# Side-chain replacements in a minibinder for a putative pre-16S rRNA nuclease

The target was a putative pre-16S rRNA nuclease from Orientia tsutsugamushi, or possibly one domain of it.

Target sequence: MIINSIIEFLQAADIKKQILGIDFGEKKVGVAISNIEHTVAMPLQTIFATNQDRINKIQEIAVAYNIGAIVIGLPFKLDGTETSQTHRVKDFANKLANKLLLPIFLCDERLTSKAANNLLKMGNIKRKVRNAIDDRVAASIILEGTLKRMQNSKSYF

Starting minibinder, 91 residues: NESEEEKEKRKKLLDKVLEYMEERFGKMGEPFKHFVKSLIEEEVPDEVEEMSLKEFAELLKVKAVFPLEKQDKKLYEEFERFVDEYLKENQ

In silico complex, binder last:
Amino acid sequence: MIINSIIEFLQAADIKKQILGIDFGEKKVGVAISNIEHTVAMPLQTIFATNQDRINKIQEIAVAYNIGAIVIGLPFKLDGTETSQTHRVKDFANKLANKLLLPIFLCDERLTSKAANNLLKMGNIKRKVRNAIDDRVAASIILEGTLKRMQNSKSYF
Amino acid sequence: NESEEEKEKRKKLLDKVLEYMEERFGKMGEPFKHFVKSLIEEEVPDEVEEMSLKEFAELLKVKAVFPLEKQDKKLYEEFERFVDEYLKENQ
Repeated sequence: MIINSIIEFLQAADIKKQILGIDFGEKKVGVAISNIEHTVAMPLQTIFATNQDRINKIQEIAVAYNIGAIVIGLPFKLDGTETSQTHRVKDFANKLANKLLLPIFLCDERLTSKAANNLLKMGNIKRKVRNAIDDRVAASIILEGTLKRMQNSKSYF
Repeated sequence: NESEEEKEKRKKLLDKVLEYMEERFGKMGEPFKHFVKSLIEEEVPDEVEEMSLKEFAELLKVKAVFPLEKQDKKLYEEFERFVDEYLKENQ
């Protein structure tokens, strides 16, 4: 079930299960995970699309960590128009929702605070290592932003 | 020689950090362990083998990967101090 409202997502997400955050890309999928309290997001792993089924790998993670809901970053142009990547993410999310039967929130990436979460302290660490970390960090930023919005919505109730 | 000694120091630091994560974060330490192992063993093993102990310690302290600073600054500062003390004692 694809959900576009944070209030609906709060109602659909199992409060006793962890939430997965996903940064979808053509070559790699970044994965992050929450605690059960839905207050902390941490990077988890990267999935490479080397002729392997990304959805099956995400299903394996969802079973292993007893995941109850998923957040996927949805890219837009700054003016809000959709791109080809926006459509690829929507198609991926629909396939994932059909396979896993979990609530999926599509998080507008323009609403995330990407500038505040850079890797300034990596210094002279090789570019390949930095890139590997950056993919996973993007997923955790998306998830962290959604968890924060969930917390703010709870105080409304 | 020095390369093997440095590798052993990195392994020991990693083991101490993983133990610290389990003790201080409980089940939330498990994603951190998985992240670090996946990065080290699957994505960039050769690059990690070339790191100095100091570079490896900085990798483990990456704030964006470990978002405690934004979510619990005191707890992150304790972790950072733990890593820094290990470096001081093993350089």

The site on the target spanned strands carrying I33, M42, P43 and L44, helices carrying Y65, V129, I133 and R136, and adjoining loops. It mixed nonpolar surface with charged side chains.

Every structure and binding outcome here was computed, and none was measured. Each mutant was compared with the parent, the best design up to that point. The first parent had no reliably modelled position on the target.

## 1. Position 27

The replacement of K with R at position 27, in binder helix 2, had essentially no predicted effect on binding. It kept the positive charge, and neither version docked convincingly. The parent was retained.

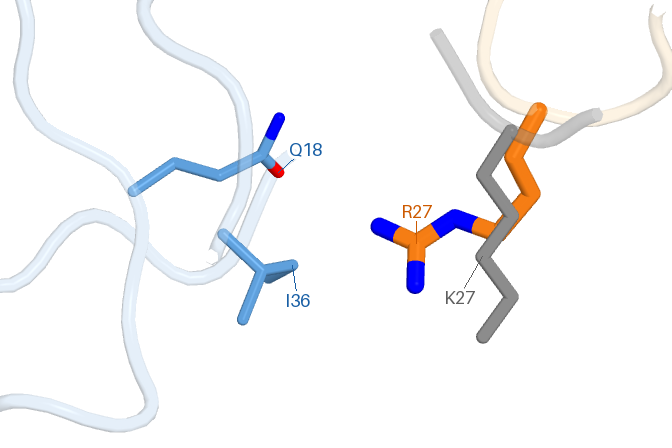
K to R at position 27 is shown with target Q18 and I36, with the old side chain gray, the new one orange and target residues blue. Throughout, dashed lines are the polar contacts of just the one model drawn; the text follows the consensus of the predictions, so the two can differ.

## 2. Position 43

After E to K at position 43, in helix 2, predicted affinity was reduced. The charge was reversed, but no dependable contacts showed why this mattered.

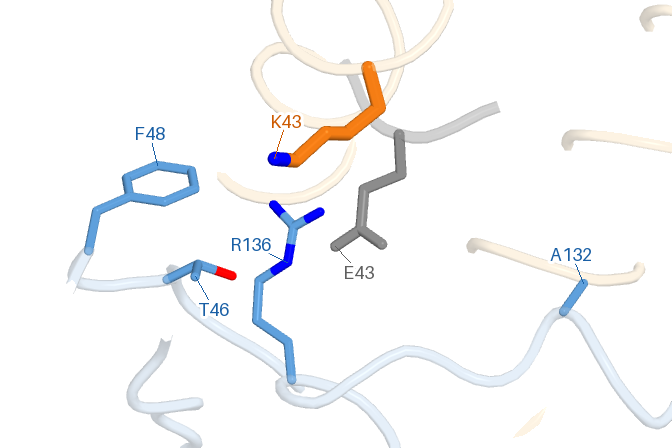
E to K at position 43 is shown with target F48, A132 and R136.

## 3. Positions 34 and 44

H to F at position 34, in helix 2, and V to L at position 44, in the following loop, gave a weaker predicted binder. The pair removed a hydrogen-bonding ring and enlarged a nonpolar side chain. Docking stayed uncertain, and neither replacement could be blamed individually.

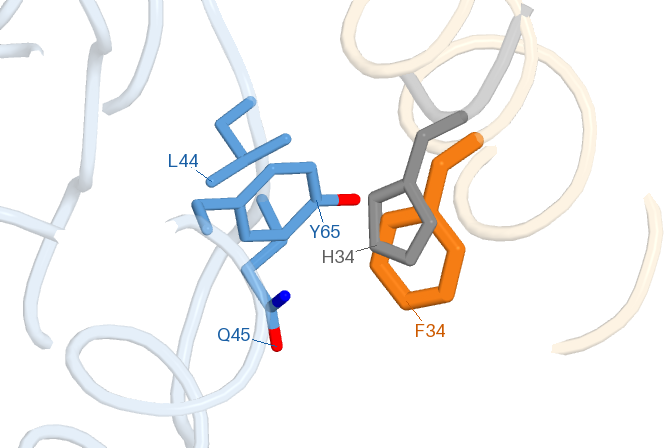
H to F at position 34 is shown with target L44, Q45 and Y65.

## 4. Position 32

The predicted effect of F to L at position 32, in helix 2, was unfavorable. An aromatic ring gave way to a smaller side chain, with no settled interface to explain the loss.

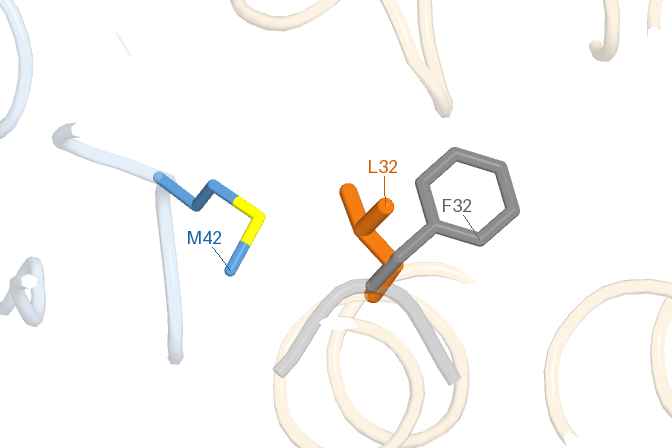
F to L at position 32 is shown with target M42.

## 5. Position 67

With P to F at position 67, in helix 4, predicted affinity fell. Proline often distorts a helix, but exchanging it for a bulky aromatic residue left the placement unresolved.

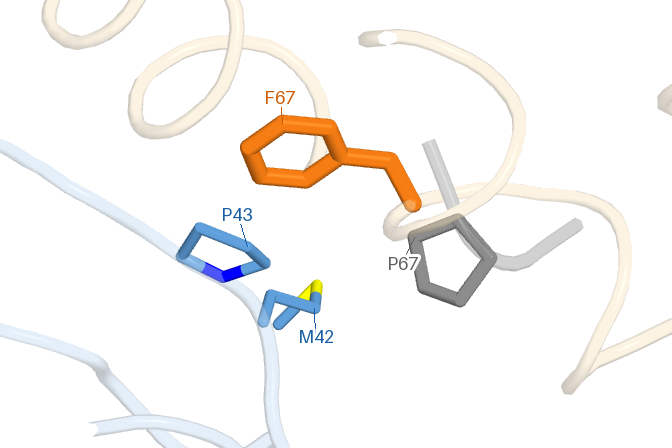
P to F at position 67 is shown with target M42 and P43, with the old binder laid onto the new pose.

## 6. Position 47

E to W at position 47, in helix 3, left the binder weaker in prediction. A negative charge was traded for a large ring, and no trustworthy contacts emerged.

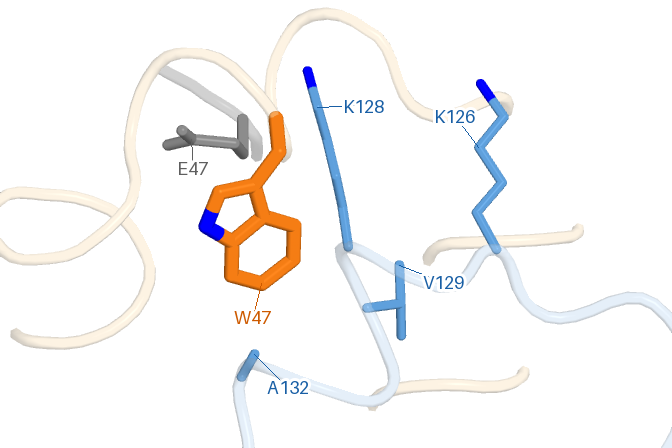
E to W at position 47 is shown with target K126, K128 and V129.

## 7. Positions 43 and 44

E to F at position 43 and V to Y at position 44 together had an unfavorable predicted effect. Adding aromatic bulk where helix 2 met the loop did not anchor the binder, and the two effects could not be separated.

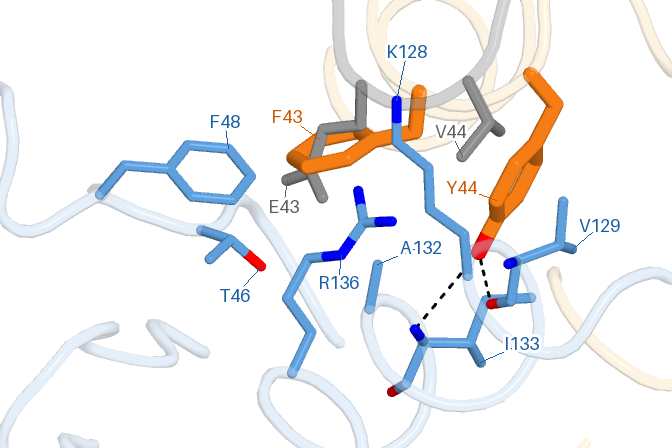
E to F at position 43 and V to Y at position 44 are shown with target F48, V129 and R136.

## 8. Position 35

After F to Y at position 35, in helix 2, expected affinity dropped. The added hydroxyl made the ring more polar, although no reliable complex showed its surroundings.

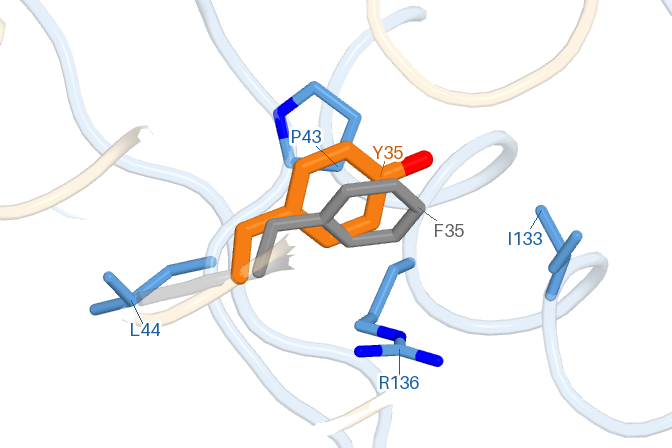
F to Y at position 35 is shown with target P43, L44 and R136.

## 9. Position 71

Q to R at position 71, in helix 4, produced a weaker predicted binder. It introduced a positive charge, but docking was too uncertain to identify a cause.

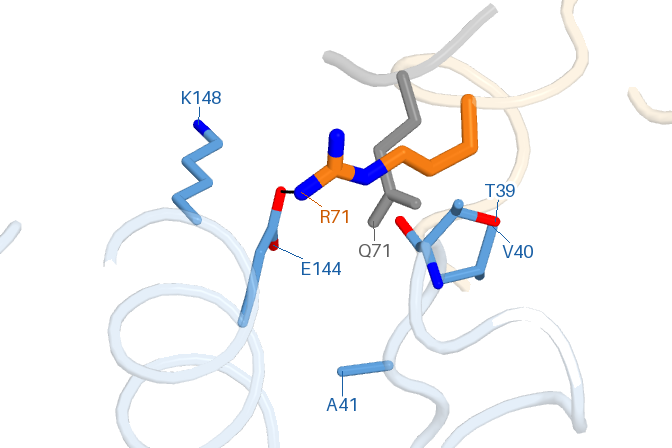
Q to R at position 71 is shown with target V40, E144 and K148.

## 10. Positions 67 and 80

The computed effect of P to K at position 67, in helix 4, with E to A at position 80, in helix 5, was unfavorable. Both made the binder more positive, and no contacts distinguished their roles.

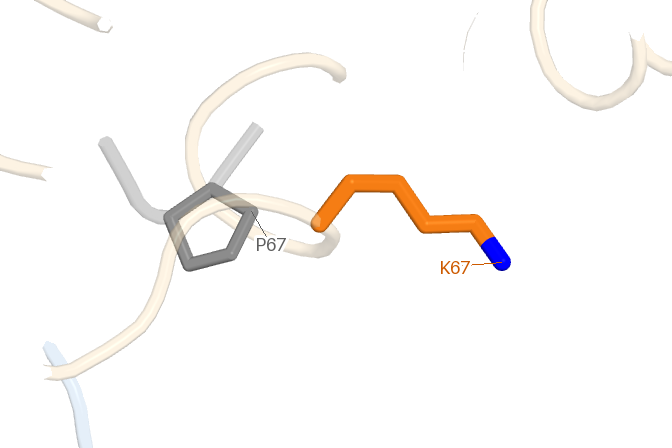
P to K at position 67 is shown with the old binder laid onto the new pose and no target residue close enough to draw.

## 11. Position 44

Following V to M at position 44, predicted affinity declined. The longer, more flexible loop side chain yielded no definite interface, leaving the decline unexplained.

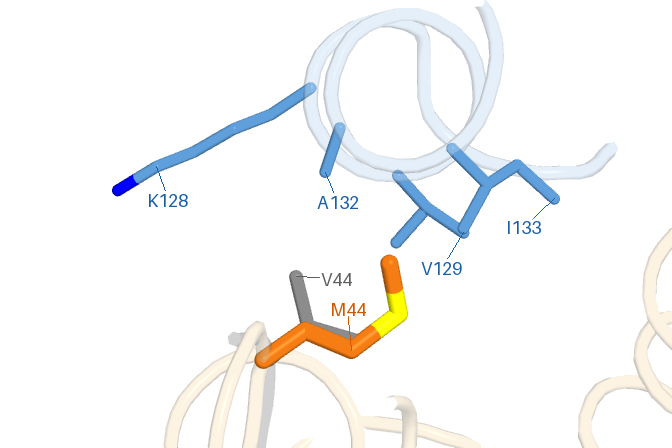
V to M at position 44 is shown with target K128, V129 and I133.

## 12. Position 38

S to A at position 38, in helix 2, made the binder weaker in the model. Alanine suits helices but lacks serine's hydroxyl. A lost hydrogen bond was conceivable, though neither version docked well enough to show one.

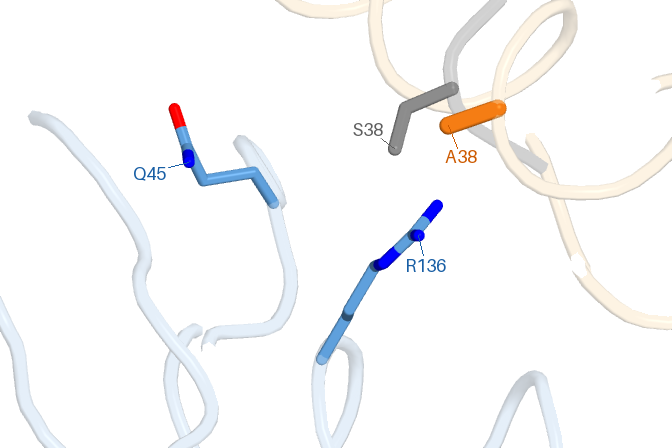
S to A at position 38 is shown with target Q45 and R136.

## 13. Position 31

The predicted effect of P to I at position 31, in helix 2, was strongly favorable. The binder now took up a well-defined position, with I31 resting against target I33, M42 and Y65. Isoleucine probably supplied a nonpolar surface suited to this patch, and restoring a backbone NH may also have steadied the helix. This mutant became the parent.

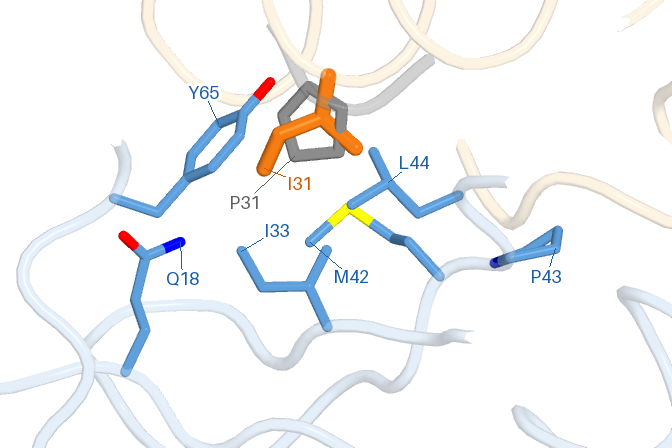
P to I at position 31 is shown with target I33, M42 and Y65.

## 14. Position 39

After L to V at position 39, in helix 2, predicted affinity was greatly reduced. In the parent, L39 lay against target I133 and R136, whereas the mutant no longer docked reliably. Valine is shorter and less favorable in helices, so it may have failed to reach these partners or loosened the helix.

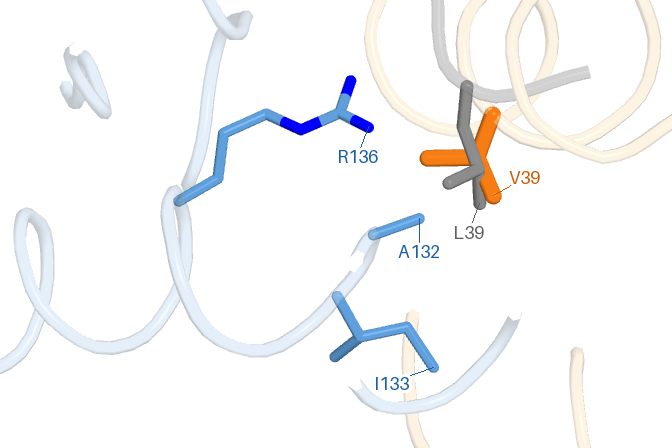
L to V at position 39 is shown with target A132, I133 and R136.

## 15. Positions 39 and 67

L to V at position 39 with P to T at position 67 gave a far weaker predicted binder. The parent's P67 had touched target V40 and M42, but the mutant had no dependable interface. Since V39 alone had caused a large loss, this said little about threonine, except that it could not compensate.

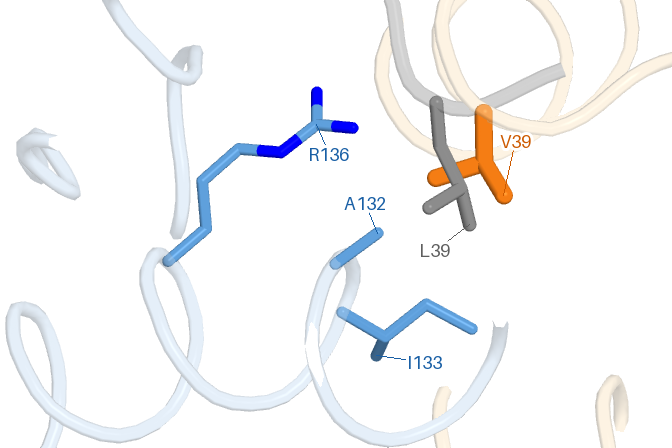
L to V at position 39 is shown with target A132, I133 and R136.

## 16. Positions 39 and 66

The predicted effect of L to V at position 39 with F to Y at position 66, in helix 4, was strongly unfavorable. The parent's F66 had sat against target M42 and P43, and the mutant's placement was uncertain. A hydroxyl might suit that nonpolar patch poorly, but V39 was enough to account for the result.

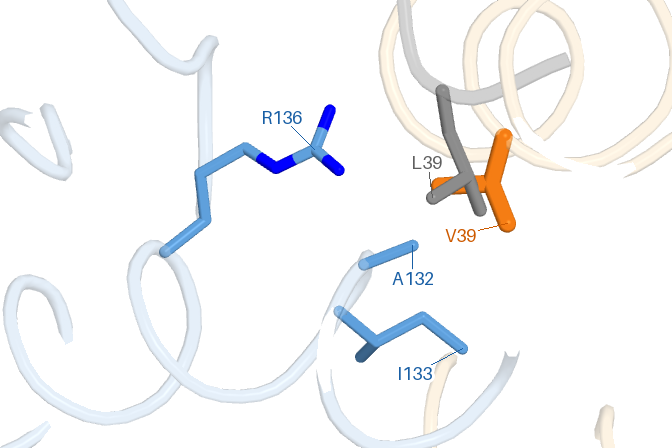
L to V at position 39 appears beside target A132, I133 and R136.

## 17. Positions 63 and 67

With K to M at position 63 and P to T at position 67, both in helix 4, predicted affinity was greatly improved. K63 had lacked a consistent target partner, and M63 only grazed target I133. T67 kept proline's contact with target M42 but gave up V40.

The packing also shifted elsewhere. Binder L39 gained target A132, binder L59 gained target V129, and binder V62 gained target M122. Binder I31, E50 and M51 stopped packing against target Y65, K126 and V129, respectively.

Removing a charge and a proline may have let helix 4 seat better, but neither replacement was tested alone. Proline removal was no general remedy, since the mutants carrying F67 or K67 had fared worse than the first parent. Both new replacements were kept.

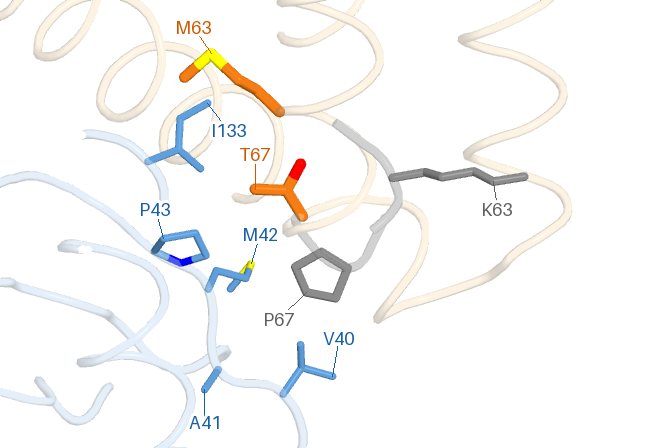
K to M at position 63 and P to T at position 67 are shown with target V40, M42 and I133.

## The best design

The best design carried I31, M63 and T67, and was predicted to bind far better than the starting sequence.

Final sequence: NESEEEKEKRKKLLDKVLEYMEERFGKMGEIFKHFVKSLIEEEVPDEVEEMSLKEFAELLKVMAVFTLEKQDKKLYEEFERFVDEYLKENQ

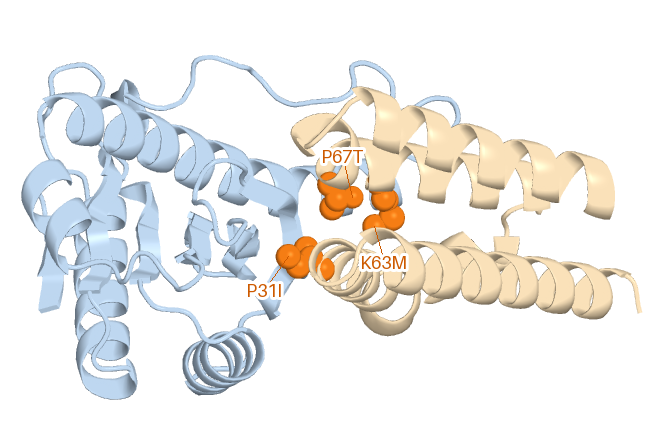
The whole complex is shown with the target pale blue, the binder pale orange and the side chains that differ from the start as orange spheres.

## What the target wants from a binder

The predictions favored nonpolar packing from two helices. On helix 2, the clearest evidence supported isoleucine at position 31, against target I33 and M42, and leucine at position 39, against target A132, I133 and R136. Binder F35 added an aromatic ring against target P43 and L44. On helix 4, L59, V62 and F66 covered nonpolar target residues including V129, M122, L119 and V137. Methionine at position 63 and threonine at position 67 were supported only as a pair.

Polar partners completed the modelled interface. Binder H34 hydrogen-bonded to target Q45 and Y65, and binder S38 to target R136 and the backbone of L44. Binder E43, E47 and E50 formed salt bridges with target R136, K128 and K126, respectively, although E43 also lay near the like charge of target D135. Binder K70 paired with target E144.

The predictions argued most strongly against proline at position 31 and valine at position 39. More tentatively, they disfavored losing the acids at positions 43 and 47, removing the hydroxyl at 38, adding one at 35, or enlarging V44, because those replacements were tested only on a parent that had not docked reliably.